# Fitting a nanobody to an ASCH domain

The site on this Streptomyces ASCH domain-containing protein mixes aromatic and aliphatic side chains with charged groups and exposed backbone. A binder has to cover the greasy parts without burying polar groups that lack a partner.

Target: MKALTVHQPWADAIAYGGKRIENRSWTPPAAAVGSTILIHAGKTFDPTARFVITDWKALDNWPDARGAIIATAVLAGHHRADGCCAPWGDARGHHWQLTDVQPLTEPVPCRGAQRLWTPGVAVQAIRTA

Starting nanobody: QVQLVESGGGLVQAGGSLRLSCGASGTLSSINLMGWYRQASGKQRELVASIFSNGNPGYADSVKGRFTISRDNAKNTVYLQMNSLKPEDTAVYYCKATIYSDSGKKQYWGQGTQVTVSS

Co-folded model of the target and the binder:
């Protein structure tokens, strides 16, 4: 199972805030489309969130986990950005469409990596519970 | 590390006004939420008003239309203008700052300032 590392607060926005469009400069491998992926919250906070997130009560309540897997999602598809998918979609690049987002009961600490990456053995235990 | 210093509390008659100030010292990120909580004797601390670093405010229903929060980002100071004060507004008012950065979400509290509204 592949993981995708996402900066905060966007990782929490996916897990708890209804964000279903993820912005990337690259498209996913064809084999990943339709598959379940892990949402990994990175260590970086993206300050541009101040231009998109308007519900500060929600943001203040989100856990802000860092360096951890926090949710699963289905990568349902992708398309080139074309002024679509407000408020989550950027004007440029590619929009990855996420469905069936399920927050984990507890975050699973692990290092992130670039692109779609394969987590170590510790994360595989989530699937057996 | 951040220190918060409140001022402007005091005793006021019902229907009167007070203005609270909270100055933040230390290093703030460009992304922060500052605001006011209050705690009346024997009650839980509750949100009164908050304002994000971009200027977007939020209010508790009990104070909408009477209280106004504002901020001066150059001075890292937030203000709470409290009008049409009622005895039920009597509480210790605490400034809170939540700061978001690569170091995580960090929260800081002031020491509180007493507001007393007499009938």
């Amino acid at each position: 199972m592949k993981a995708l590392t996402v900066h905060q607060p966007w990782a929490d926005a996916i897990a708890y805030g209804g964000k279903r469009i993820e912005n990337r400069s690259w498209t996913p491998p064809a084999a990943a489309v339709g598959s379940t992926i892990l949402i990994h919250a990175g260590k970086t906070f993206d300050p541009t969130a101040r231009f998109v997130i308007t519900d500060w009560k929600a943001l203040d309540n989100w856990p802000d986990a860092r360096g951890a897997i926090i949710a699963t999602a289905v990568l349902a598809g992708h398309h080139r950005a074309d002024g679509c998918c407000a408020p989550w979609g950027d004007a440029r690049g590619h929009h990855w469409q996420l469905t069936d987002v399920q927050p984990l009961t507890e975050p699973v600490p692990c290092r992130g990596a670039q692109r779609l990456w394969t987590p170590g053995v510790a994360v595989q235990a989530i699937r057996t519970a | 590390q951040v220190q918060l210093v409140e001022s402007g509390g005091g005793l006021v008659q019902a229907g009167g006004s007070l203005r609270l100030s909270c100055g933040a010292s230390g290093t703030l990120s460009s992304i922060n939420l500052m605001g006011w909580y209050r705690q009346a004797s024997g009650k839980q601390r509750e949100l009164v008003a908050s304002i994000f670093s971009n200027g977007n405010p939020g209010y508790a229903d009990s104070v909408k239309g009477r209280f106004t929060i504002s901020r001066d980002n150059a001075k890292n100071t937030v203000y709470l203008q409290m009008n049409s004060l009622k005895p039920e507004d009597t509480a210790v008012y605490y400034c809170k700052a939540t700061i978001y950065s690569d170091s995580g979400k960090k929260q800081y509290w002031g020491q509180g300032t007493q507001v007393t509204v007499s009938s």

Numbering is sequential along each chain, not by an antibody scheme. The structures and binding effects are all computed, so treat them as plausible guesses rather than measurements. Each candidate is built on and compared with the best design so far, called the working design.

## I31Q + G104Y

The binder's Ile31, in CDR1, rests on target Phe45, Pro47 and Arg50, while Gly104, in CDR3, grazes target Asp64 and Arg66. This candidate is probably far looser than the working design, here the starting nanobody.

No reliable pose emerges. Glutamine may suit the largely nonpolar patch poorly, or tyrosine may crowd the loop.

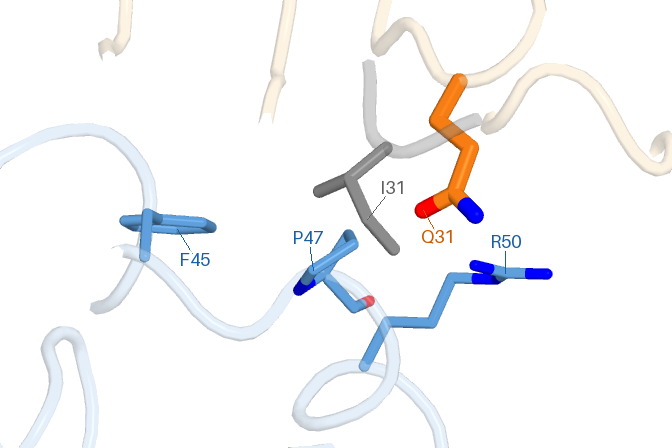
I31Q beside target Phe45, Pro47 and Arg50, with the old side chain gray, the new one orange and target residues blue. Here and below, any dashes link polar atoms that lie close in one sampled model; the text counts only contacts that most of the models share.

## F52I + Y100E

In CDR2, Phe52 lies against target Arg50, Trp56 and Leu59; in CDR3, Tyr100 covers target Phe45 and Leu59. The pair seems to hurt predicted binding.

Ile52 makes only glancing contact. Glu100 keeps Phe45 but loses Leu59 and brings negative charge near target Asp64. Lost packing and repulsion plausibly outweigh the contacts gained elsewhere.

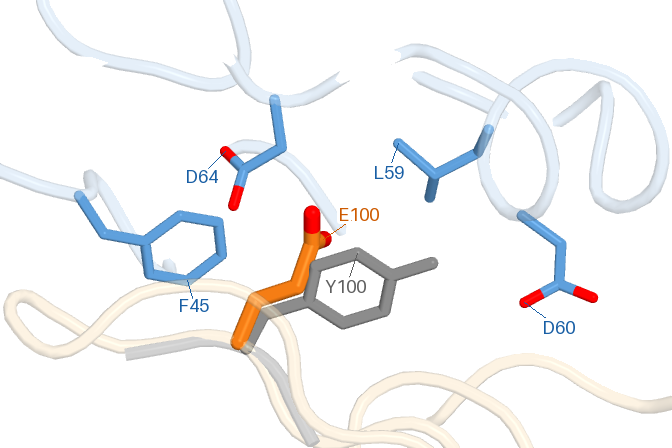
Y100E with target Phe45, Leu59, Asp60 and Asp64.

## I31F + Y100F

The binder's Ile31 and Tyr100 share target Phe45, with Ile31 also meeting Pro47 and Arg50, and Tyr100 meeting Leu59. These substitutions are predicted to give a better binder, which becomes the working design.

Phe31 keeps the old contacts and adds Leu59, while Phe100 holds both partners without a hydroxyl. Fuller hydrophobic coverage may explain the gain, even though CDR2 loses contacts with target Arg50.

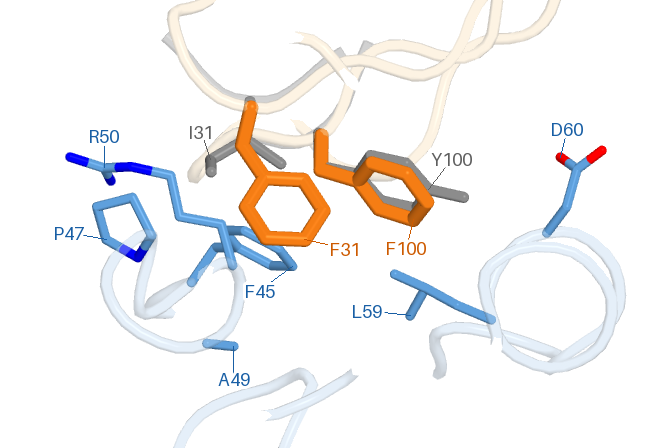
I31F + Y100F with target Phe45, Pro47, Ala49, Arg50, Leu59 and Asp60.

## S30A + G58W + D102E

On the binder, Ser30 has no consistent partner, Gly58 skims target Trp56, and Asp102 touches target Thr44 while hydrogen-bonding to the Phe45 backbone. The changes likely make binding looser.

The pose shifts: Glu102 meets target Pro47 instead, Trp58 only brushes Lys57, and Ala30 stays free. The binder's Phe31 loses Phe45, Pro47 and Arg50. Perhaps the longer acid cannot preserve the backbone bond in the original orientation.

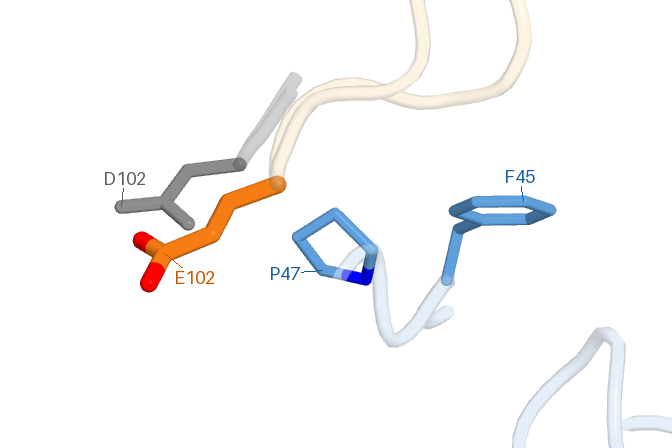
D102E near target Phe45 and Pro47, with the old binder laid onto the new pose.

## S50K + G58D + K105E

The binder's Ser50 and Gly58 both skim target Trp56. Its Lys105 hydrogen-bonds to the backbones of target Asp60 and Trp62, and meets Asp64 through packing and a backbone bond. The model yields a much looser binder.

The pose is too uncertain to read. Glutamate cannot donate hydrogen bonds to backbone carbonyls as lysine does, and Asp64 could repel it. The new charges in CDR2 may also contribute.

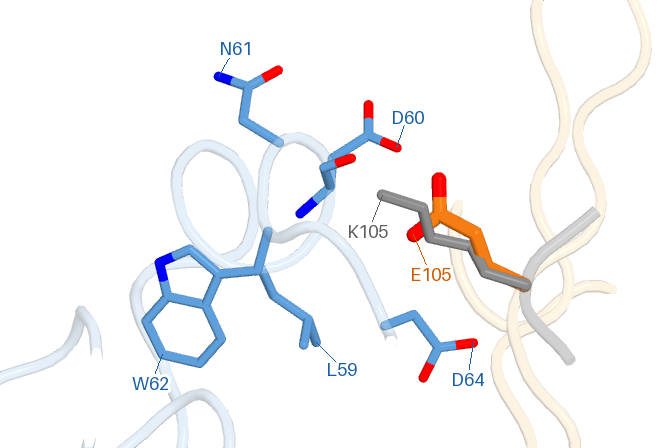
K105E laid onto the earlier design's pose, with target Leu59, Asp60, Asn61, Trp62 and Asp64.

## F52L + N54E + D102N

The binder's Phe52 now contacts target Trp56 and Leu59, Asn54 hardly reaches Arg50, and Asp102 engages Thr44 and the Phe45 backbone. This candidate should bind more avidly, by prediction, and takes over as the working design.

Glu54 forms a salt bridge with target Arg50 and packs against it and Phe51. Leu52 sits on target Thr54 and Trp56. Asn102 preserves the aspartate's contacts and adds a backbone bond to Arg66. The charge pair is an appealing explanation, but the three effects cannot be separated.

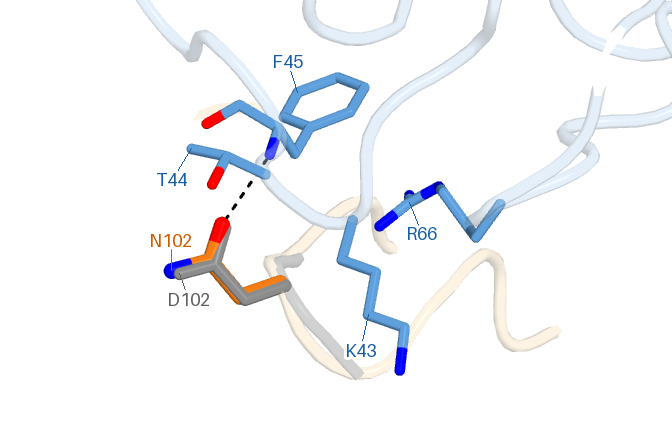
D102N with target Lys43, Thr44, Phe45 and Arg66.

## S53Q + S101Q

The binder's Ser53 grazes target Arg50, and Ser101 bonds through its backbone to target Arg66. The result is probably far looser than the working design.

Both glutamines keep those interactions, so the local contacts do not explain it. Farther off, the binder's Phe31 loses target Phe45, Pro47 and Ala49, suggesting that the longer side chains disturb how the loops sit.

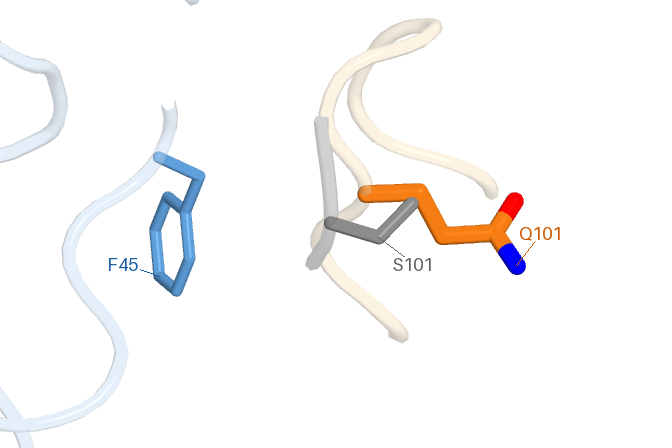
S101Q shown with target Phe45.

## L33P + T98F + S101V

The binder's Leu33 lies on target Trp56 and Asp60, Thr98 hydrogen-bonds to Asp60, and Ser101 makes its backbone bond to Arg66. This combination seems to hurt binding severely in the model.

No dependable pose results. Phenylalanine removes a hydroxyl partner for Asp60, while proline and branched valine restrict the backbone. Any of these could be responsible.

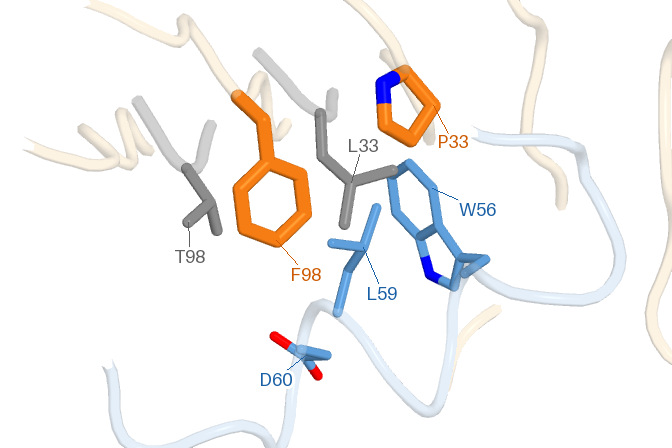
L33P + T98F with target Trp56, Leu59 and Asp60.

## G104Y + K105M

In CDR3, Gly104 sits lightly by target Asp64 and Arg66, and Lys105 bonds to target Asp60, Trp62 and Asp64. The substitutions are predicted to leave a much poorer binder.

The complex has no trustworthy pose. Methionine has roughly lysine's reach but lacks its hydrogen-bonding ammonium group. Tyr104 also appeared in an earlier large loss, so neither change can be singled out.

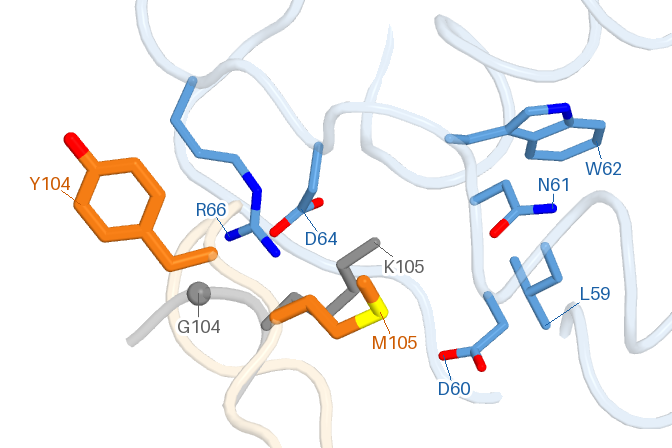
G104Y + K105M laid onto the earlier design's pose, with target Leu59, Asp60, Asn61, Trp62, Asp64 and Arg66.

## F31D + L33I + Q107R

The binder's Phe31 spans target Phe45, Pro47, Ala49, Arg50 and Leu59. Leu33 touches target Trp56 and Asp60, and Gln107 hydrogen-bonds to Asp60. The candidate likely binds far more loosely.

Two salt bridges appear, Asp31 to target Arg50 and Arg107 to target Asp60. However, Asp31 gives up Ala49 and Leu59, and Ile33 trades Trp56 for Leu59. Charged groups are costly to strip of water, and these pairs apparently cannot replace the lost packing.

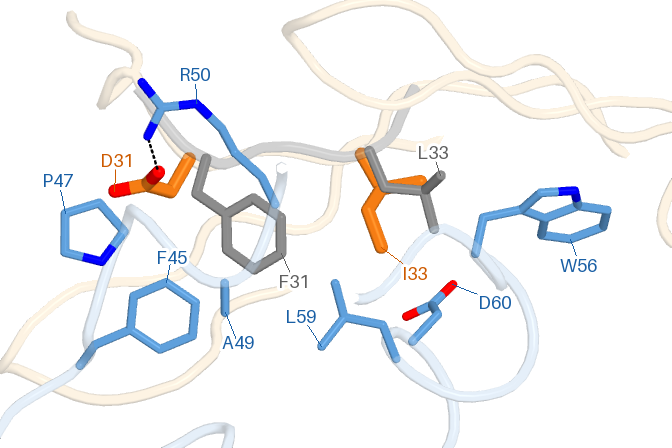
F31D + L33I with target Phe45, Pro47, Ala49, Arg50, Trp56, Leu59 and Asp60.

## E54G + G104M

The binder's Glu54 pairs with target Arg50 and touches Phe51; Gly104 grazes target Asp64 and Arg66. Together the substitutions yield a much looser modelled binder.

Gly54 has no lasting contact, Met104 only brushes Asp64, and the binder's Asn102 loses target Thr44. The missing salt bridge probably matters. Every bulky residue at 104 has also accompanied a large loss, hinting that this loop needs glycine's size or flexibility.

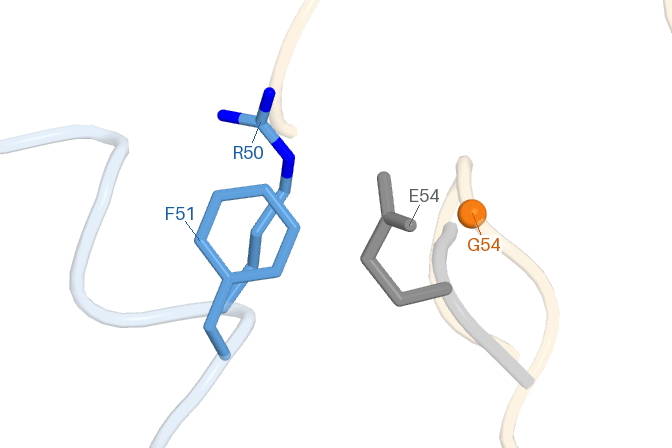
E54G with target Arg50 and Phe51.

## F31I + E54N + N102D

The binder's Phe31 covers the patch around target Phe45, Glu54 pairs with Arg50, and Asn102 meets Thr44, Phe45 and Arg66. Restoring the starting residues at these positions is expected to make it bind less avidly.

Ile31 misses target Ala49 and Leu59, and Asn54 replaces the salt bridge with a bond to the Arg50 backbone. Asp102 keeps all the asparagine's contacts, pointing to positions 31 and 54 as the likelier causes.

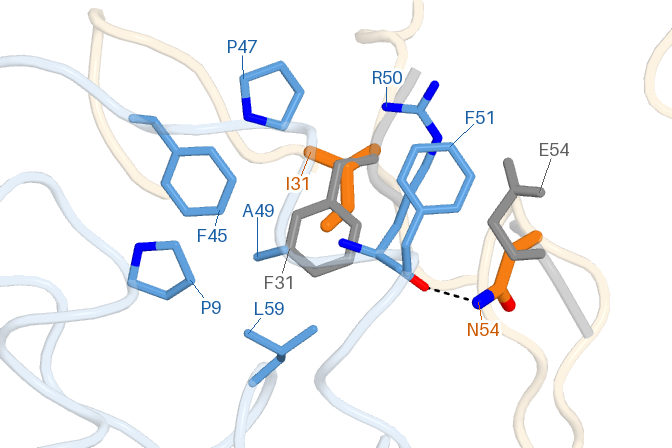
F31I + E54N with target Pro9, Phe45, Pro47, Ala49, Arg50, Phe51 and Leu59.

## S29G + S50L + S53N

On the binder, Ser29 has no stable partner, Ser50 now rests against target Trp56, and Ser53 skims target Arg50. This candidate is probably tighter, and it becomes the working design.

Leu50 contacts both Trp56 and Asp60 of the target, plausibly filling space that serine leaves open. Gly29 and Asn53 add no contacts themselves, but the binder's Ser30 gains a backbone bond to Arg50, so CDR1 may settle differently. Glu54 loses its packing yet keeps its salt bridge.

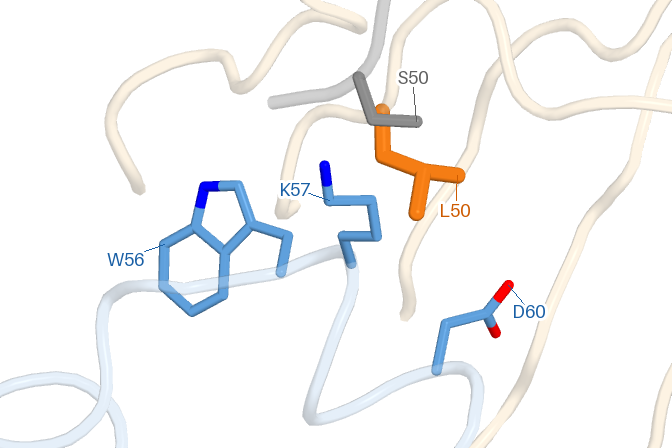
S50L with target Trp56, Lys57 and Asp60.

## L52W + N56I

The binder's Leu52 touches target Arg50 and Trp56, and its Asn56 makes a backbone hydrogen bond to that tryptophan. The change seems to hurt computed binding.

The binder's Trp52 adds target Leu59, and Ile56 packs against Phe51 and Trp56. However, the backbone bonds from binder positions 30 and 56 disappear, and Phe31 loses Leu59. The larger ring may simply displace useful contacts.

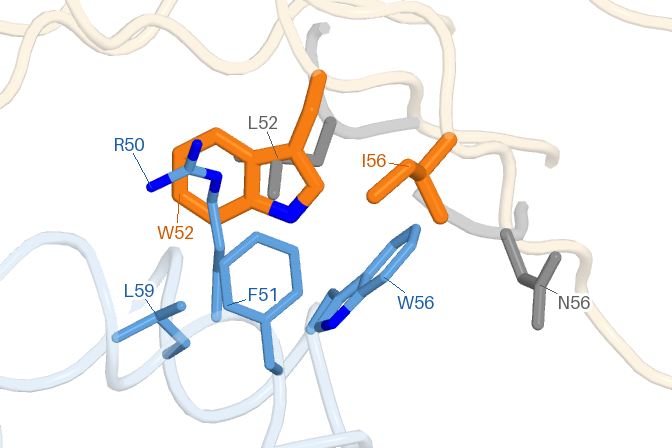
L52W + N56I with target Arg50, Phe51, Trp56 and Leu59.

## G58I + F100W + S101Y

The binder's Gly58 grazes target Trp56, Phe100 covers Phe45 and Leu59, and Ser101 bonds to Arg66 through its backbone. The candidate is predicted to be a poorer binder.

Ile58 packs on target Trp56 and Trp100 extends to Asp60, but Tyr101 loses the Arg66 bond. The binder's Tyr37 and Leu50 both let go of Asp60, suggesting that the added bulk unsettles the network around it.

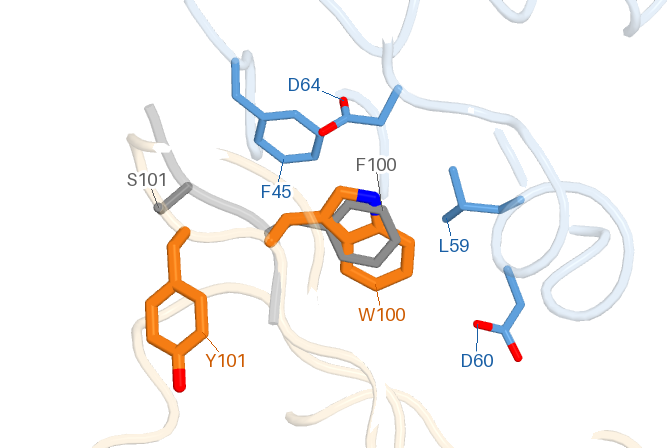
F100W + S101Y with target Phe45, Leu59, Asp60 and Asp64.

## E54Y + N56M + Q107F

The binder's Glu54 forms its salt bridge with target Arg50, Asn56 bonds to Trp56, and Gln107 only skims Asp60. These substitutions likely loosen binding.

Tyr54 packs against target Arg50 and bonds to the Phe51 backbone, Met56 meets target Phe51, Val52 and Trp56, and Phe107 remains peripheral. The extra packing apparently does not repay losing the salt bridge and the backbone bonds from binder positions 30 and 56.

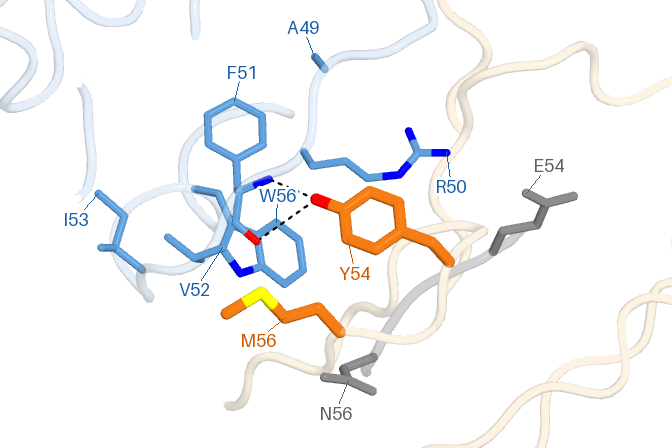
E54Y + N56M with target Ala49, Arg50, Phe51, Val52, Ile53 and Trp56.

## What this target wants

The best design carries S29G + I31F + S50L + F52L + S53N + N54E + Y100F + D102N. It has a confidently modelled interface and is predicted to bind far better than the starting nanobody.

Final nanobody: QVQLVESGGGLVQAGGSLRLSCGASGTLGSFNLMGWYRQASGKQRELVALILNEGNPGYADSVKGRFTISRDNAKNTVYLQMNSLKPEDTAVYYCKATIFSNSGKKQYWGQGTQVTVSS

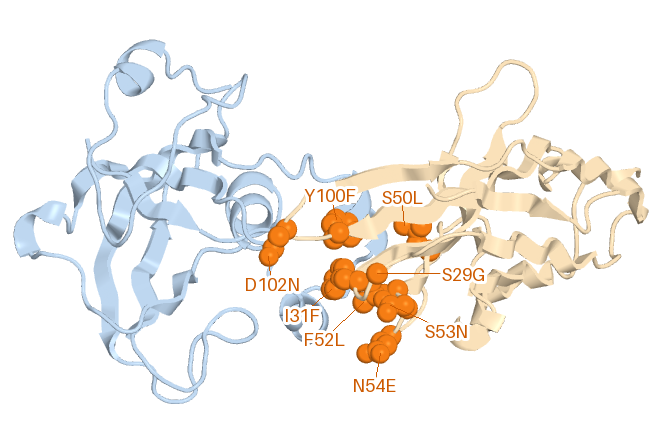
The whole final complex, with the target pale blue, the binder pale orange and side chains that differ from the start as orange spheres.

Since substitutions always came in groups, preferences at single positions are inferences. The predictions favor phenylalanines at binder positions 31 and 100 over target Phe45 and Leu59, and leucines at 33, 50 and 52 around target Trp56.

They also favor matched polar partners: binder Glu54 for target Arg50, and Tyr37, Lys96 and Thr98 for target Asp60. In CDR3, they favor Lys105 against the backbone of target Asp60 and Trp62, a short side chain such as Asn102 by the Phe45 backbone, and small Ser101 and Gly104.

The predictions argue against polar or acidic replacements at 31, an acid at 100, bulk at 58, 101 or 104, and hydrophobic replacements for Asn56. Extra packing or a new salt bridge looks worthwhile only when the main hydrophobic contacts and polar anchors survive.